Biochemist: Our target is a response regulator from Filimonas: MDTAHSEKKRILIIEDDTDECDLMAEHFSRYFRISGFVDNYDELMHLIQPEQPPQLILTSLNLPRKNGLEILQELKSNKNLQQIPVIIMSVSFPDFLKTQAMQMGASACVDKPELYSNYATFCKDIYNLTMQ

The starting binder is a nanobody, numbered sequentially rather than by an antibody scheme: EVQLQASGGGFVQPGGSLRLSCAASGATSSIKMMGWFRQAPGKEREFVSAISTGILDFHYYADSVKGRFTISRDNSKNTVYLQMNSLRAEDTATYYCAWSGSYRIHTSADYWGQGTQVTVSS

Predicted structure:
Amino acid sequence: MDTAHSEKKRILIIEDDTDECDLMAEHFSRYFRISGFVDNYDELMHLIQPEQPPQLILTSLNLPRKNGLEILQELKSNKNLQQIPVIIMSVSFPDFLKTQAMQMGASACVDKPELYSNYATFCKDIYNLTMQ
Amino acid sequence: EVQLQASGGGFVQPGGSLRLSCAASGATSSIKMMGWFRQAPGKEREFVSAISTGILDFHYYADSVKGRFTISRDNSKNTVYLQMNSLRAEDTATYYCAWSGSYRIHTSADYWGQGTQVTVSS
């Protein structure tokens, strides 16, 4: 029994790429308790468990239907969810969009690695951000 | 190949309970999620609940069953269970066990077992 596991923050991941979800599952599970994977805002709203809400939402920027900025706006407009930290990630993340996301209430904006071999470091860096 | 064996359906009065089981066998290493869908006569098949396999520990519920249904698993048997409480007439359907190689089984399941009938009638 790992007592550190019971103290991990609950993270919900919004990502539509199944290979990236697999990589995140492998590496994030070392640091977080994963609440689930969804690819859009509607799934997020239907699948959140109110008795154990996520303590962190990590969303990709490029998603079908609503992109990560639109999802951020919806989350920060919802009184019951606006306190949950949101981190936005993307392989291609222009600085002007990072600035906009931070002004909209994102907790951080991060660049995804281009190489799958770098995902272990990426996930550890996300964890370190949440420890600040 | 993965094979699925679902069981536990039956007849029950409104407010009653049933427990469904689904055992997976064969090439189970590719399974990331197992879960349940249902289809009532004349309606589209709909997601009910799913749970991750292996060392991850998360699950999903459709809004229509939250608070009434509980999904669980026994990894040593590659088996998932659906405890259905406070059953209503609208829960009447054929319940299908499913698996996915994706953690997002709730949007589409690629692989289905045979169904088990649940009938809730006064």
């Amino acid at each position: 029994m790992d007592t550190a596991h019971s103290e991990k923050k609950r993270i919900l991941i919004i990502e539509d790429d199944t290979d990236e979800c697999d990589l995140m599952a492998e590496h994030f599970s070392r640091y977080f308790r994963i609440s689930g994977f969804v690819d859009n805002y509607d799934e997020l709203m239907h699948l959140i468990q109110p008795e154990q809400p996520p303590q962190l939402i990590l969303t990709s920027l490029n998603l079908p239907r609503k992109n990560g900025l639109e999802i951020l706006q919806e989350l920060k407009s919802n009184k019951n969810l606006q306190q949950i930290p949101v981190i936005i990630m993307s392989v291609s993340f222009p600085d002007f969009l990072k600035t906009q996301a931070m002004q909209m209430g994102a907790s951080a904006c991060v660049d995804k690695p281009e190489l799958y071999s770098n995902y272990a470091t990426f996930c550890k860096d996300i964890y370190n951000l949440t420890m600040q | 190949e993965v094979q699925l064996q679902a069981s536990g359906g039956g007849f029950v009065q409104p407010g009653g309970s049933l427990r469904l089981s689904c055992a997976a066998s064969g090439a189970t290493s590719s399974i990331k999620m197992m879960g349940w869908f249902r289809q009532a006569p004349g309606k589209e098949r709909e997601f009910v609940s799913a749970i991750s396999t292996g060392i991850l520990d998360f699950h999903y519920y459709a809004d229509s069953v939250k608070g009434r249904f509980t999904i669980s698993r026994d990894n040593s048997k590659n088996t998932v269970y659906l405890q259905m409480n406070s059953l209503r007439a609208e829960d009447t359907a054929t319940y299908y066990c499913a698996w996915s190689g994706s953690y997002r089984i709730h949007t589409s399941a690629d692989y289905w077992g045979q169904g088990t009938q649940v009938t809730v009638s006064s």

Where does it sit?

Structural biologist: It covers target Phe37, between a helix carrying Cys21, Asp22 and Ala25 and another carrying Glu43, His46 and Leu47. The surface mixes nonpolar side chains with acidic ones, including Asp39. All structures and effects we discuss are a model's predictions, plausible but untested.

Biochemist: What happens in the first round, with binder swaps F58Y, Y103R and R104Y?

Structural biologist: In CDR2, Phe58 lies along target residues Ser35 to Phe37. In CDR3, Tyr103 touches target Ala25 and Phe37, while Arg104 spans Phe37 to Asp39, forming a salt bridge with the latter. The swaps are expected to reduce affinity greatly, and no reliable pose emerges. All three surround target Phe37, so disturbed packing there may be responsible.

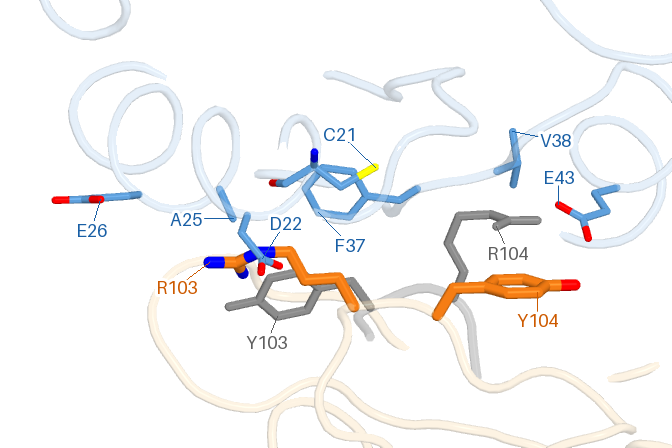
R104Y and Y103R overlaid on the earlier pose near target Ala25 and Phe37, with old side chains gray, new ones orange and target residues blue. Here and below, any dashes link polar atoms that lie close in one sampled model; only those that persist from model to model count as bonds in the text.

Biochemist: And I55Y with R104L?

Structural biologist: Ile55, in CDR2, has no consistent partner, and Arg104 pairs with target Asp39. This combination is expected to enhance affinity and becomes the running best. Tyr55 hydrogen-bonds to the backbone of target Ala25 and rests against Ser29. Leu104 gives up the salt bridge but still covers target Phe37 to Asp39, adding Asp16 and Cys21. The new hydrogen bond, the broader packing or both could account for the gain.

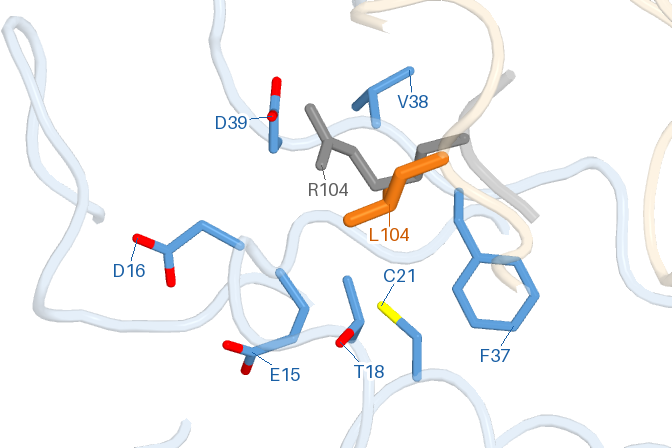
R104L beside target Asp16, Cys21, Phe37 and Asp39.

Biochemist: Carrying both forward, what about F58T, Y103R and L104I?

Structural biologist: Phe58, Tyr103 and Leu104 all meet target Phe37. A large loss of affinity is expected, and the binder cannot be placed with confidence. Trading two aromatic rings for a small polar side chain and a charged one probably strips away nonpolar contact.

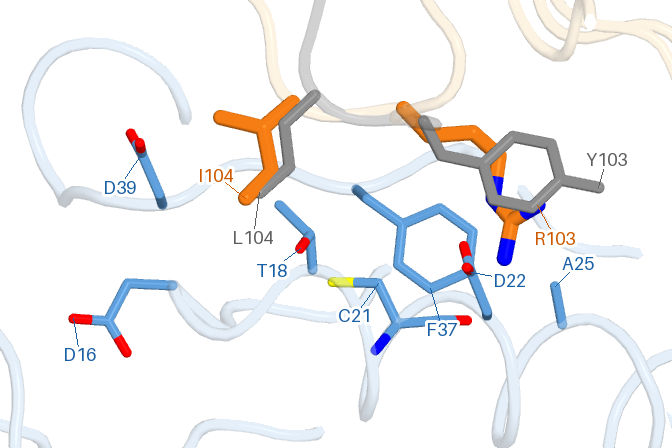
L104I and Y103R superimposed on the earlier pose, near target Cys21, Ala25 and Phe37.

Biochemist: How do K32N, H106G and T107E fare?

Structural biologist: Lys32, in CDR1, forms a salt bridge with target Asp22, while CDR3's His106 and Thr107 lean on target Glu43. These swaps are expected to reduce affinity sharply. The geometry is uncertain, but removing a positive charge and adding a negative one seems ill suited to those acidic partners. Glycine may also loosen the loop.

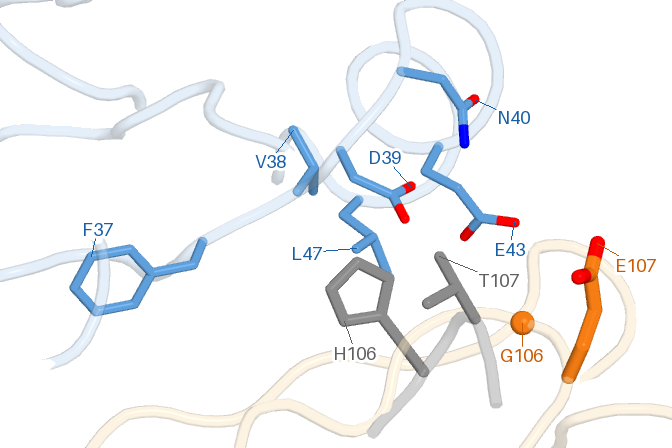
H106G and T107E laid onto the earlier pose, near target Asp39 and Glu43.

Biochemist: What comes of Y55S, G101R and L104R?

Structural biologist: Tyr55 contacts target Ala25 and Ser29, Gly101 in CDR3 has no regular partner, and Leu104 touches target Cys21 and Phe37, among others. Affinity is expected to fall steeply. Neither Ser55 nor Arg101 holds a contact, and Arg104 regains the salt bridge to target Asp39 but loses Cys21. That charge pair apparently cannot make up for the other changes.

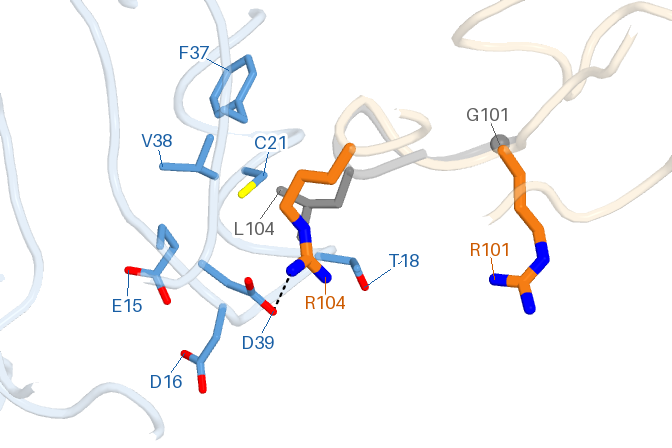
L104R and G101R, shown with target Asp16, Phe37 and Asp39.

Biochemist: Suppose the swaps are D57N, G101L and Y103F?

Structural biologist: Asp57, in CDR2, pairs with target Arg33, Gly101 lacks a stable contact, and Tyr103 meets target Ala25 and Phe37. This round is expected to reduce affinity, though less severely than the earlier losses. Phe103 keeps both partners, while Asn57 and Leu101 engage nothing consistently. The missing salt bridge is a plausible cause, although the swaps cannot be separated.

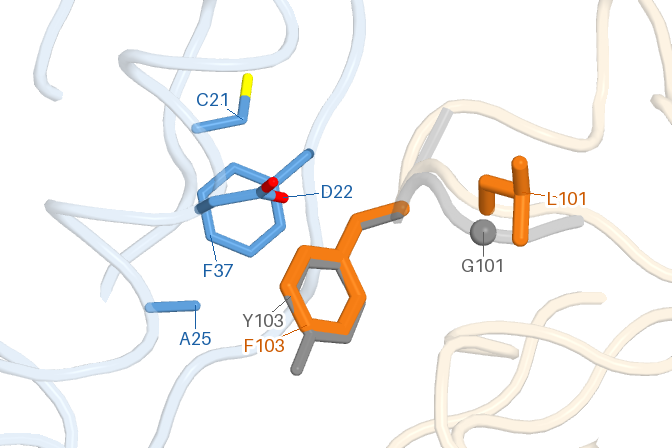
Y103F and G101L, with target Ala25 and Phe37.

Biochemist: What about Y103S and H106K?

Structural biologist: Tyr103 rests on target Ala25 and Phe37, and His106 on target Glu43. Much weaker binding is expected, with no dependable pose. Lysine could in principle suit a glutamate neighbour, but serine is probably too small to replace the ring's packing.

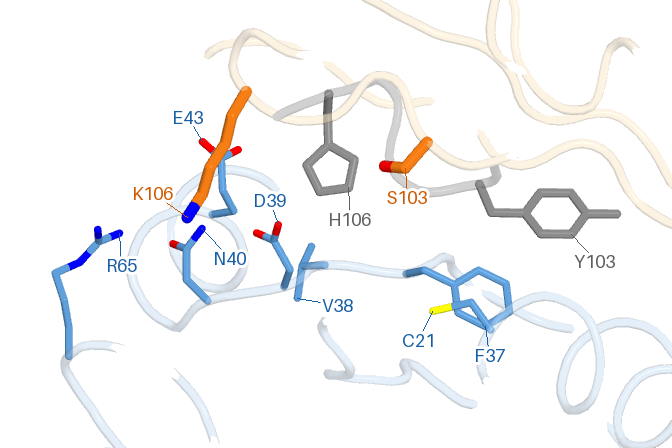
Y103S and H106K placed on the earlier pose, near target Phe37, Asp39 and Glu43.

Biochemist: And Y55R, D57S and L104R together?

Structural biologist: Tyr55 bonds to the backbone of target Ala25, Asp57 pairs with target Arg33, and Leu104 covers the target's Cys21 and Phe37. The set is expected to reduce affinity substantially. Its new contacts are unresolved, though disturbing three attachment points at once could explain the loss.

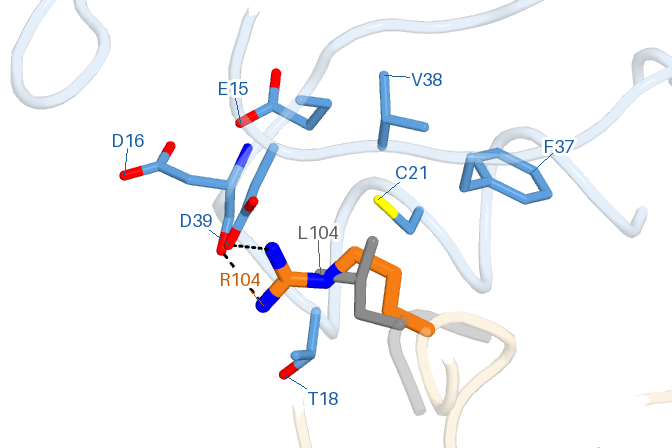
L104R near target Cys21, Phe37 and Asp39.

Biochemist: What do Y55L, D57L and G101D do?

Structural biologist: Tyr55 and Asp57 make those polar links to target Ala25 and Arg33, while Gly101 has none. Expected affinity drops a long way. Leu55 and Asp101 find no lasting partner, and Leu57 only grazes target Ile34. Binder Leu56 settles against target Ala25, but this seems a poor exchange for a hydrogen bond and a salt bridge.

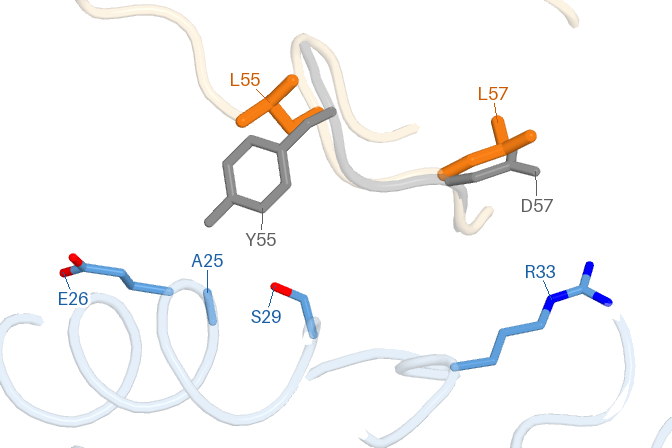
Y55L and D57L beside target Ala25, Ser29 and Arg33.

Biochemist: How about F58N, S102G and T107R?

Structural biologist: Phe58 runs along target Ile34 to Phe37, CDR3's Ser102 brushes target Thr18, and Thr107 touches target Glu43. The swaps are expected to reduce affinity greatly, leaving the binder's placement unclear. Asparagine lacks phenylalanine's broad nonpolar face, which may be part of the reason.

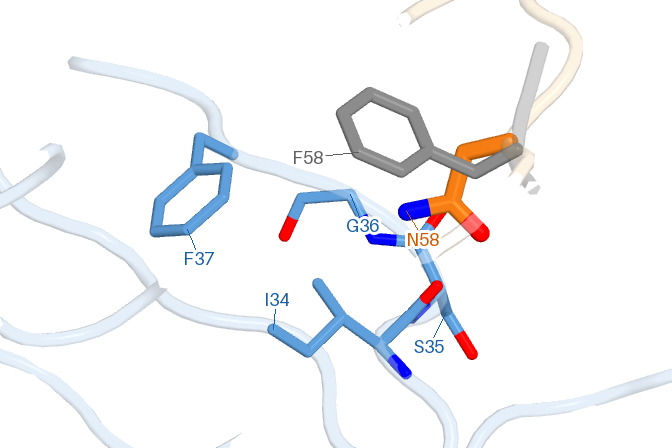
F58N overlaid on the earlier pose, alongside target Ile34, Ser35, Gly36 and Phe37.

Biochemist: What happens with H59Q, S102T and I105W?

Structural biologist: His59, in CDR2, lightly touches target Gln49, Ser102 skims target Thr18, and Ile105, in CDR3, has no persistent contact. Together the swaps are expected to enhance affinity, giving a new running best. Thr102 sits more fully against target Thr18, plausibly through its extra methyl group. Gln59 only brushes target His46, Leu47 and Gln49, and Trp105 has no regular partner, so contacts do not explain its role. The binder's framework also engages target His46, through Phe47 and Tyr60 packing and a backbone hydrogen bond from Tyr61. Some of the benefit may therefore be indirect.

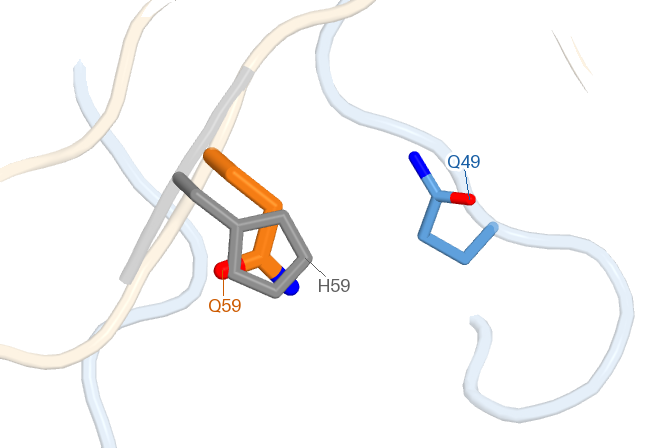
H59Q next to target Gln49.

Biochemist: With those three kept as well, what about T102S, L104R and H106R?

Structural biologist: Thr102 and Leu104 now both touch target Thr18, and His106 hydrogen-bonds to target Glu43 and His46. A large reduction in affinity is expected. Both arginines form salt bridges with target Asp39, and Arg106 adds one with Glu43, but it also approaches the target's positive Arg65. Ser102 scarcely reaches target Thr18, and the new framework contacts with target His46 disappear. Repulsion and lost packing probably outweigh the added charge pairs.

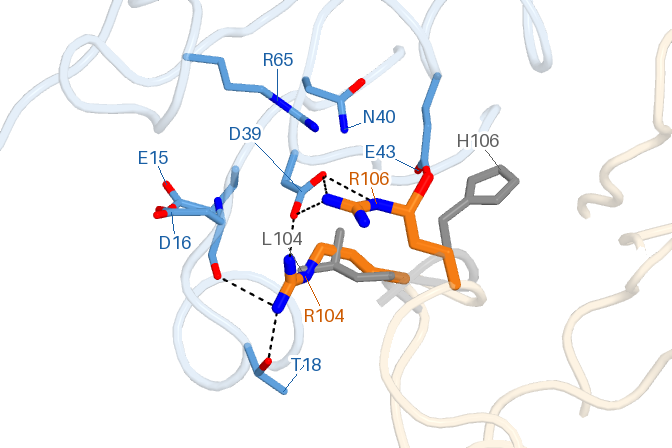
L104R and H106R among target Asp39, Glu43 and Arg65.

Biochemist: And Y103L with L104E?

Structural biologist: Tyr103 and Leu104 share target Phe37, and Leu104 also borders target Asp16 and Asp39. The pair is expected to reduce affinity sharply. No pose is trustworthy, but glutamate would bring a negative charge close to two aspartates, and leucine may not fill the ring's place.

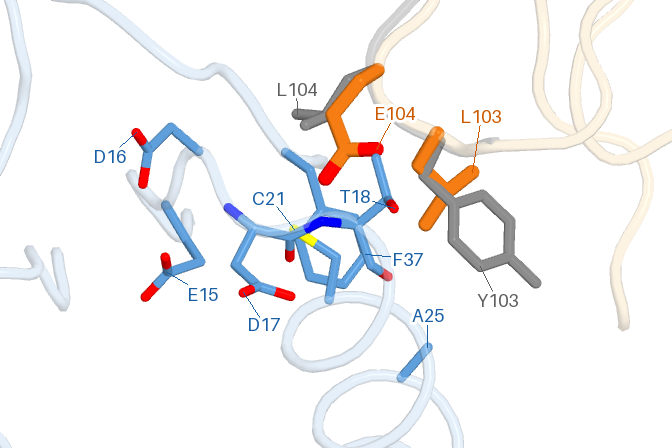
L104E and Y103L superimposed on the earlier pose, near target Asp16, Ala25 and Phe37.

Biochemist: What follows from L56I and D57Y?

Structural biologist: In the running best, Leu56 makes only glancing contact with target Ala25, Ser29, Ile34 and Phe37, as Asp57 does with target Arg33 and Ile34. Binding is expected to weaken greatly, and no clear arrangement emerges. Such light contacts hardly explain that, though the shape of CDR2 might be affected.

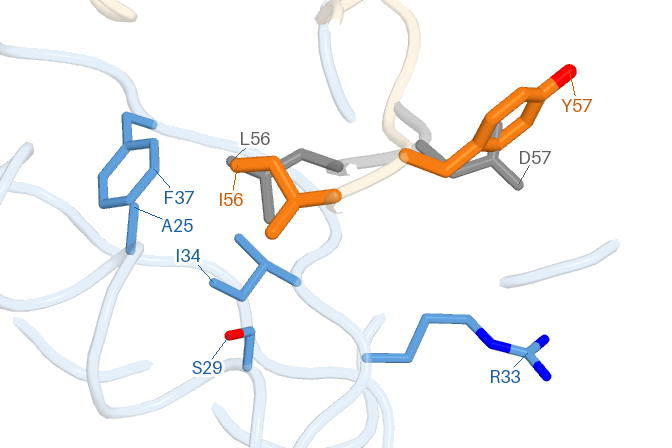
L56I and D57Y with target Ser29, Arg33 and Ile34.

Biochemist: How do L104R and T107S compare?

Structural biologist: Leu104 covers the patch including target Cys21, Phe37 and Val38, while Thr107 now just grazes target Asp39. These swaps are expected to reduce affinity substantially. Arg104 pairs with target Asp39 and bonds to the backbone of Asp16, but loses Cys21 and Val38. Binder Lys32 gains packing against target Asp22, while Phe47, Tyr60 and His106 lose contacts with target His46. Again, polar links seem unable to replace a close fit.

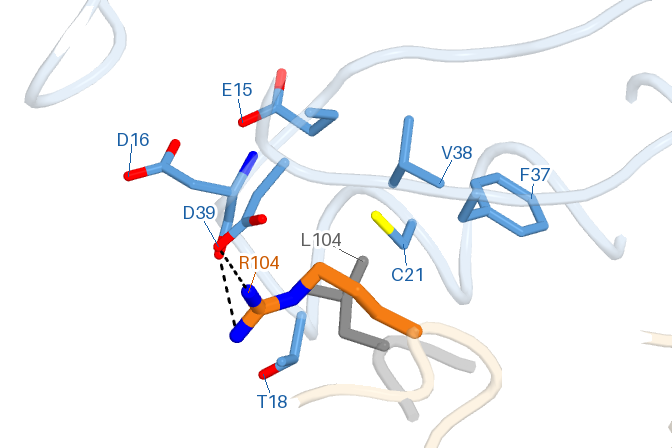
L104R beside target Asp16, Cys21, Val38 and Asp39.

Biochemist: What about Q59D, Y103K and L104D?

Structural biologist: Gln59 skims target His46, Leu47 and Gln49, and Tyr103 and Leu104 flank target Phe37. Far lower affinity is expected, without a reliable pose. Charged groups are costly to remove from water, so they probably make poor neighbours for that ring.

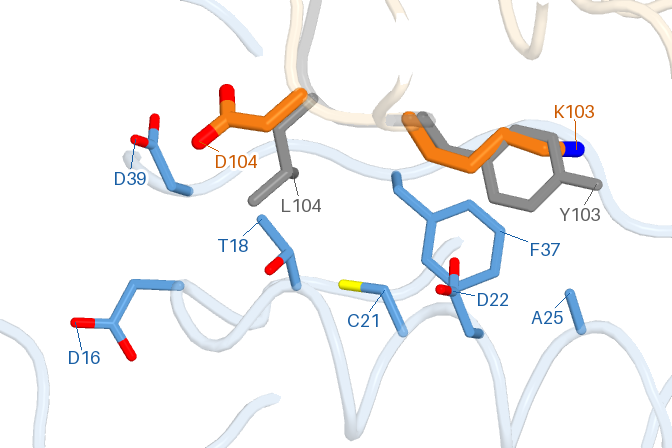
L104D and Y103K laid onto the earlier pose, near target Asp16, Phe37 and Asp39.

Biochemist: And Y103N, L104I and T107I?

Structural biologist: Tyr103 lies against target Ala25 and Phe37, Leu104 reaches target Cys21 and Val38, and Thr107 brushes target Asp39. This round is expected to reduce affinity steeply, and the new contacts remain uncertain. Losing the aromatic ring is a likely contributor. Isoleucine also branches closer to the backbone than leucine, so it may fit differently.

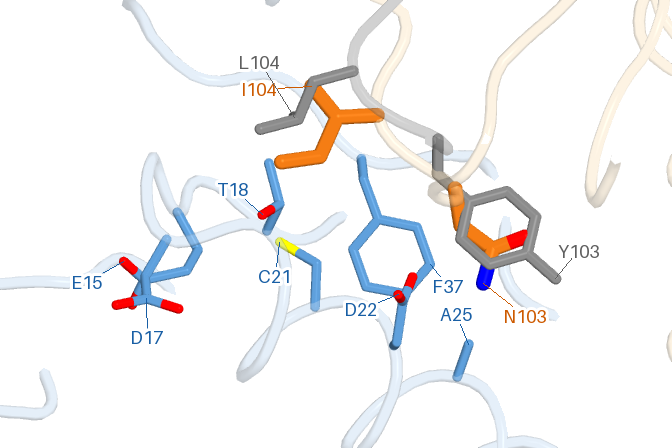
L104I and Y103N with target Cys21, Ala25 and Phe37.

Biochemist: What do L56S and L104T give?

Structural biologist: Leu56 lightly touches target Ile34 and its surroundings, while Leu104 packs broadly around target Cys21 and Phe37. Affinity is expected to drop greatly. Ser56 rests on target Ile34, but Thr104 makes only faint contacts. Binder Tyr55 trades target Ser29 for Glu26, His106 gains a hydrogen bond to target Asp39, and framework packing against target His46 is lost. Threonine may be too short to fill leucine's space.

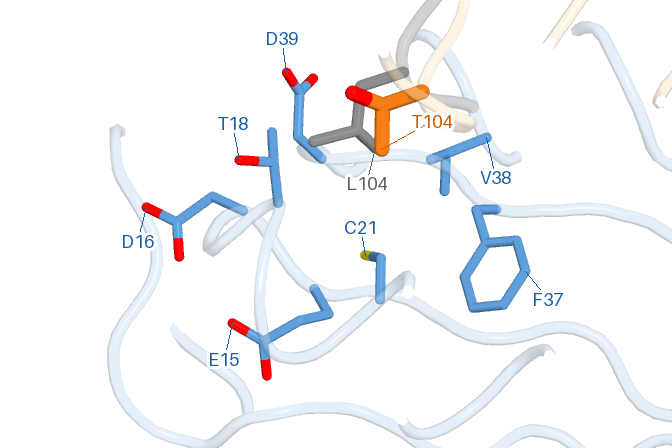
L104T near target Thr18, Cys21, Phe37 and Asp39.

Biochemist: Which design comes out best overall?

Structural biologist: The one carrying I55Y, H59Q, S102T, R104L and I105W. These swaps are expected to enhance affinity greatly over the start, although the modelled interface is only moderately certain. Its sequence is: EVQLQASGGGFVQPGGSLRLSCAASGATSSIKMMGWFRQAPGKEREFVSAISTGYLDFQYYADSVKGRFTISRDNSKNTVYLQMNSLRAEDTATYYCAWSGTYLWHTSADYWGQGTQVTVSS

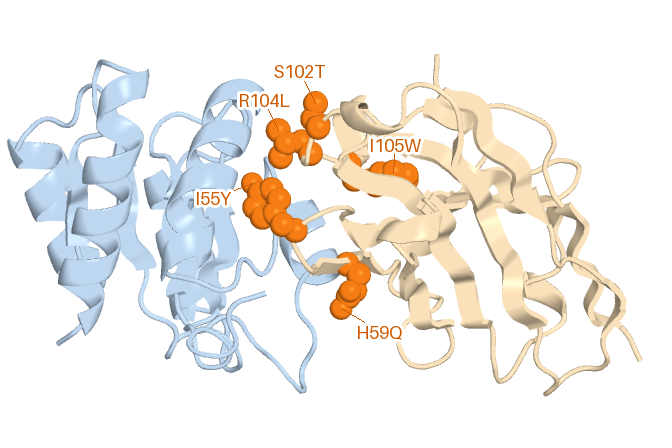
The final complex, with the target pale blue, the binder pale orange and side chains changed from the start as orange spheres.

Biochemist: So what does this target want from a binder?

Structural biologist: The predictions favor nonpolar packing around target Phe37, supplied by aromatic rings at binder positions 58 and 103 and leucine at 104. Around that core, they favor Tyr55 hydrogen-bonding to the target backbone at Ala25 and Glu26, Thr102 against target Thr18, Lys32 paired with target Asp22, and His106 bonding to target Glu43 and His46. Framework residues Phe47, Tyr60 and Tyr61 complete the contact around target His46.

They disfavor combinations that remove those rings, put a charged or short polar side chain at 104, or replace Asp57. Because the swaps always come in groups, each preference is an inference. Still, even on this acidic surface, the predictions favor preserving snug packing over adding salt bridges at its expense.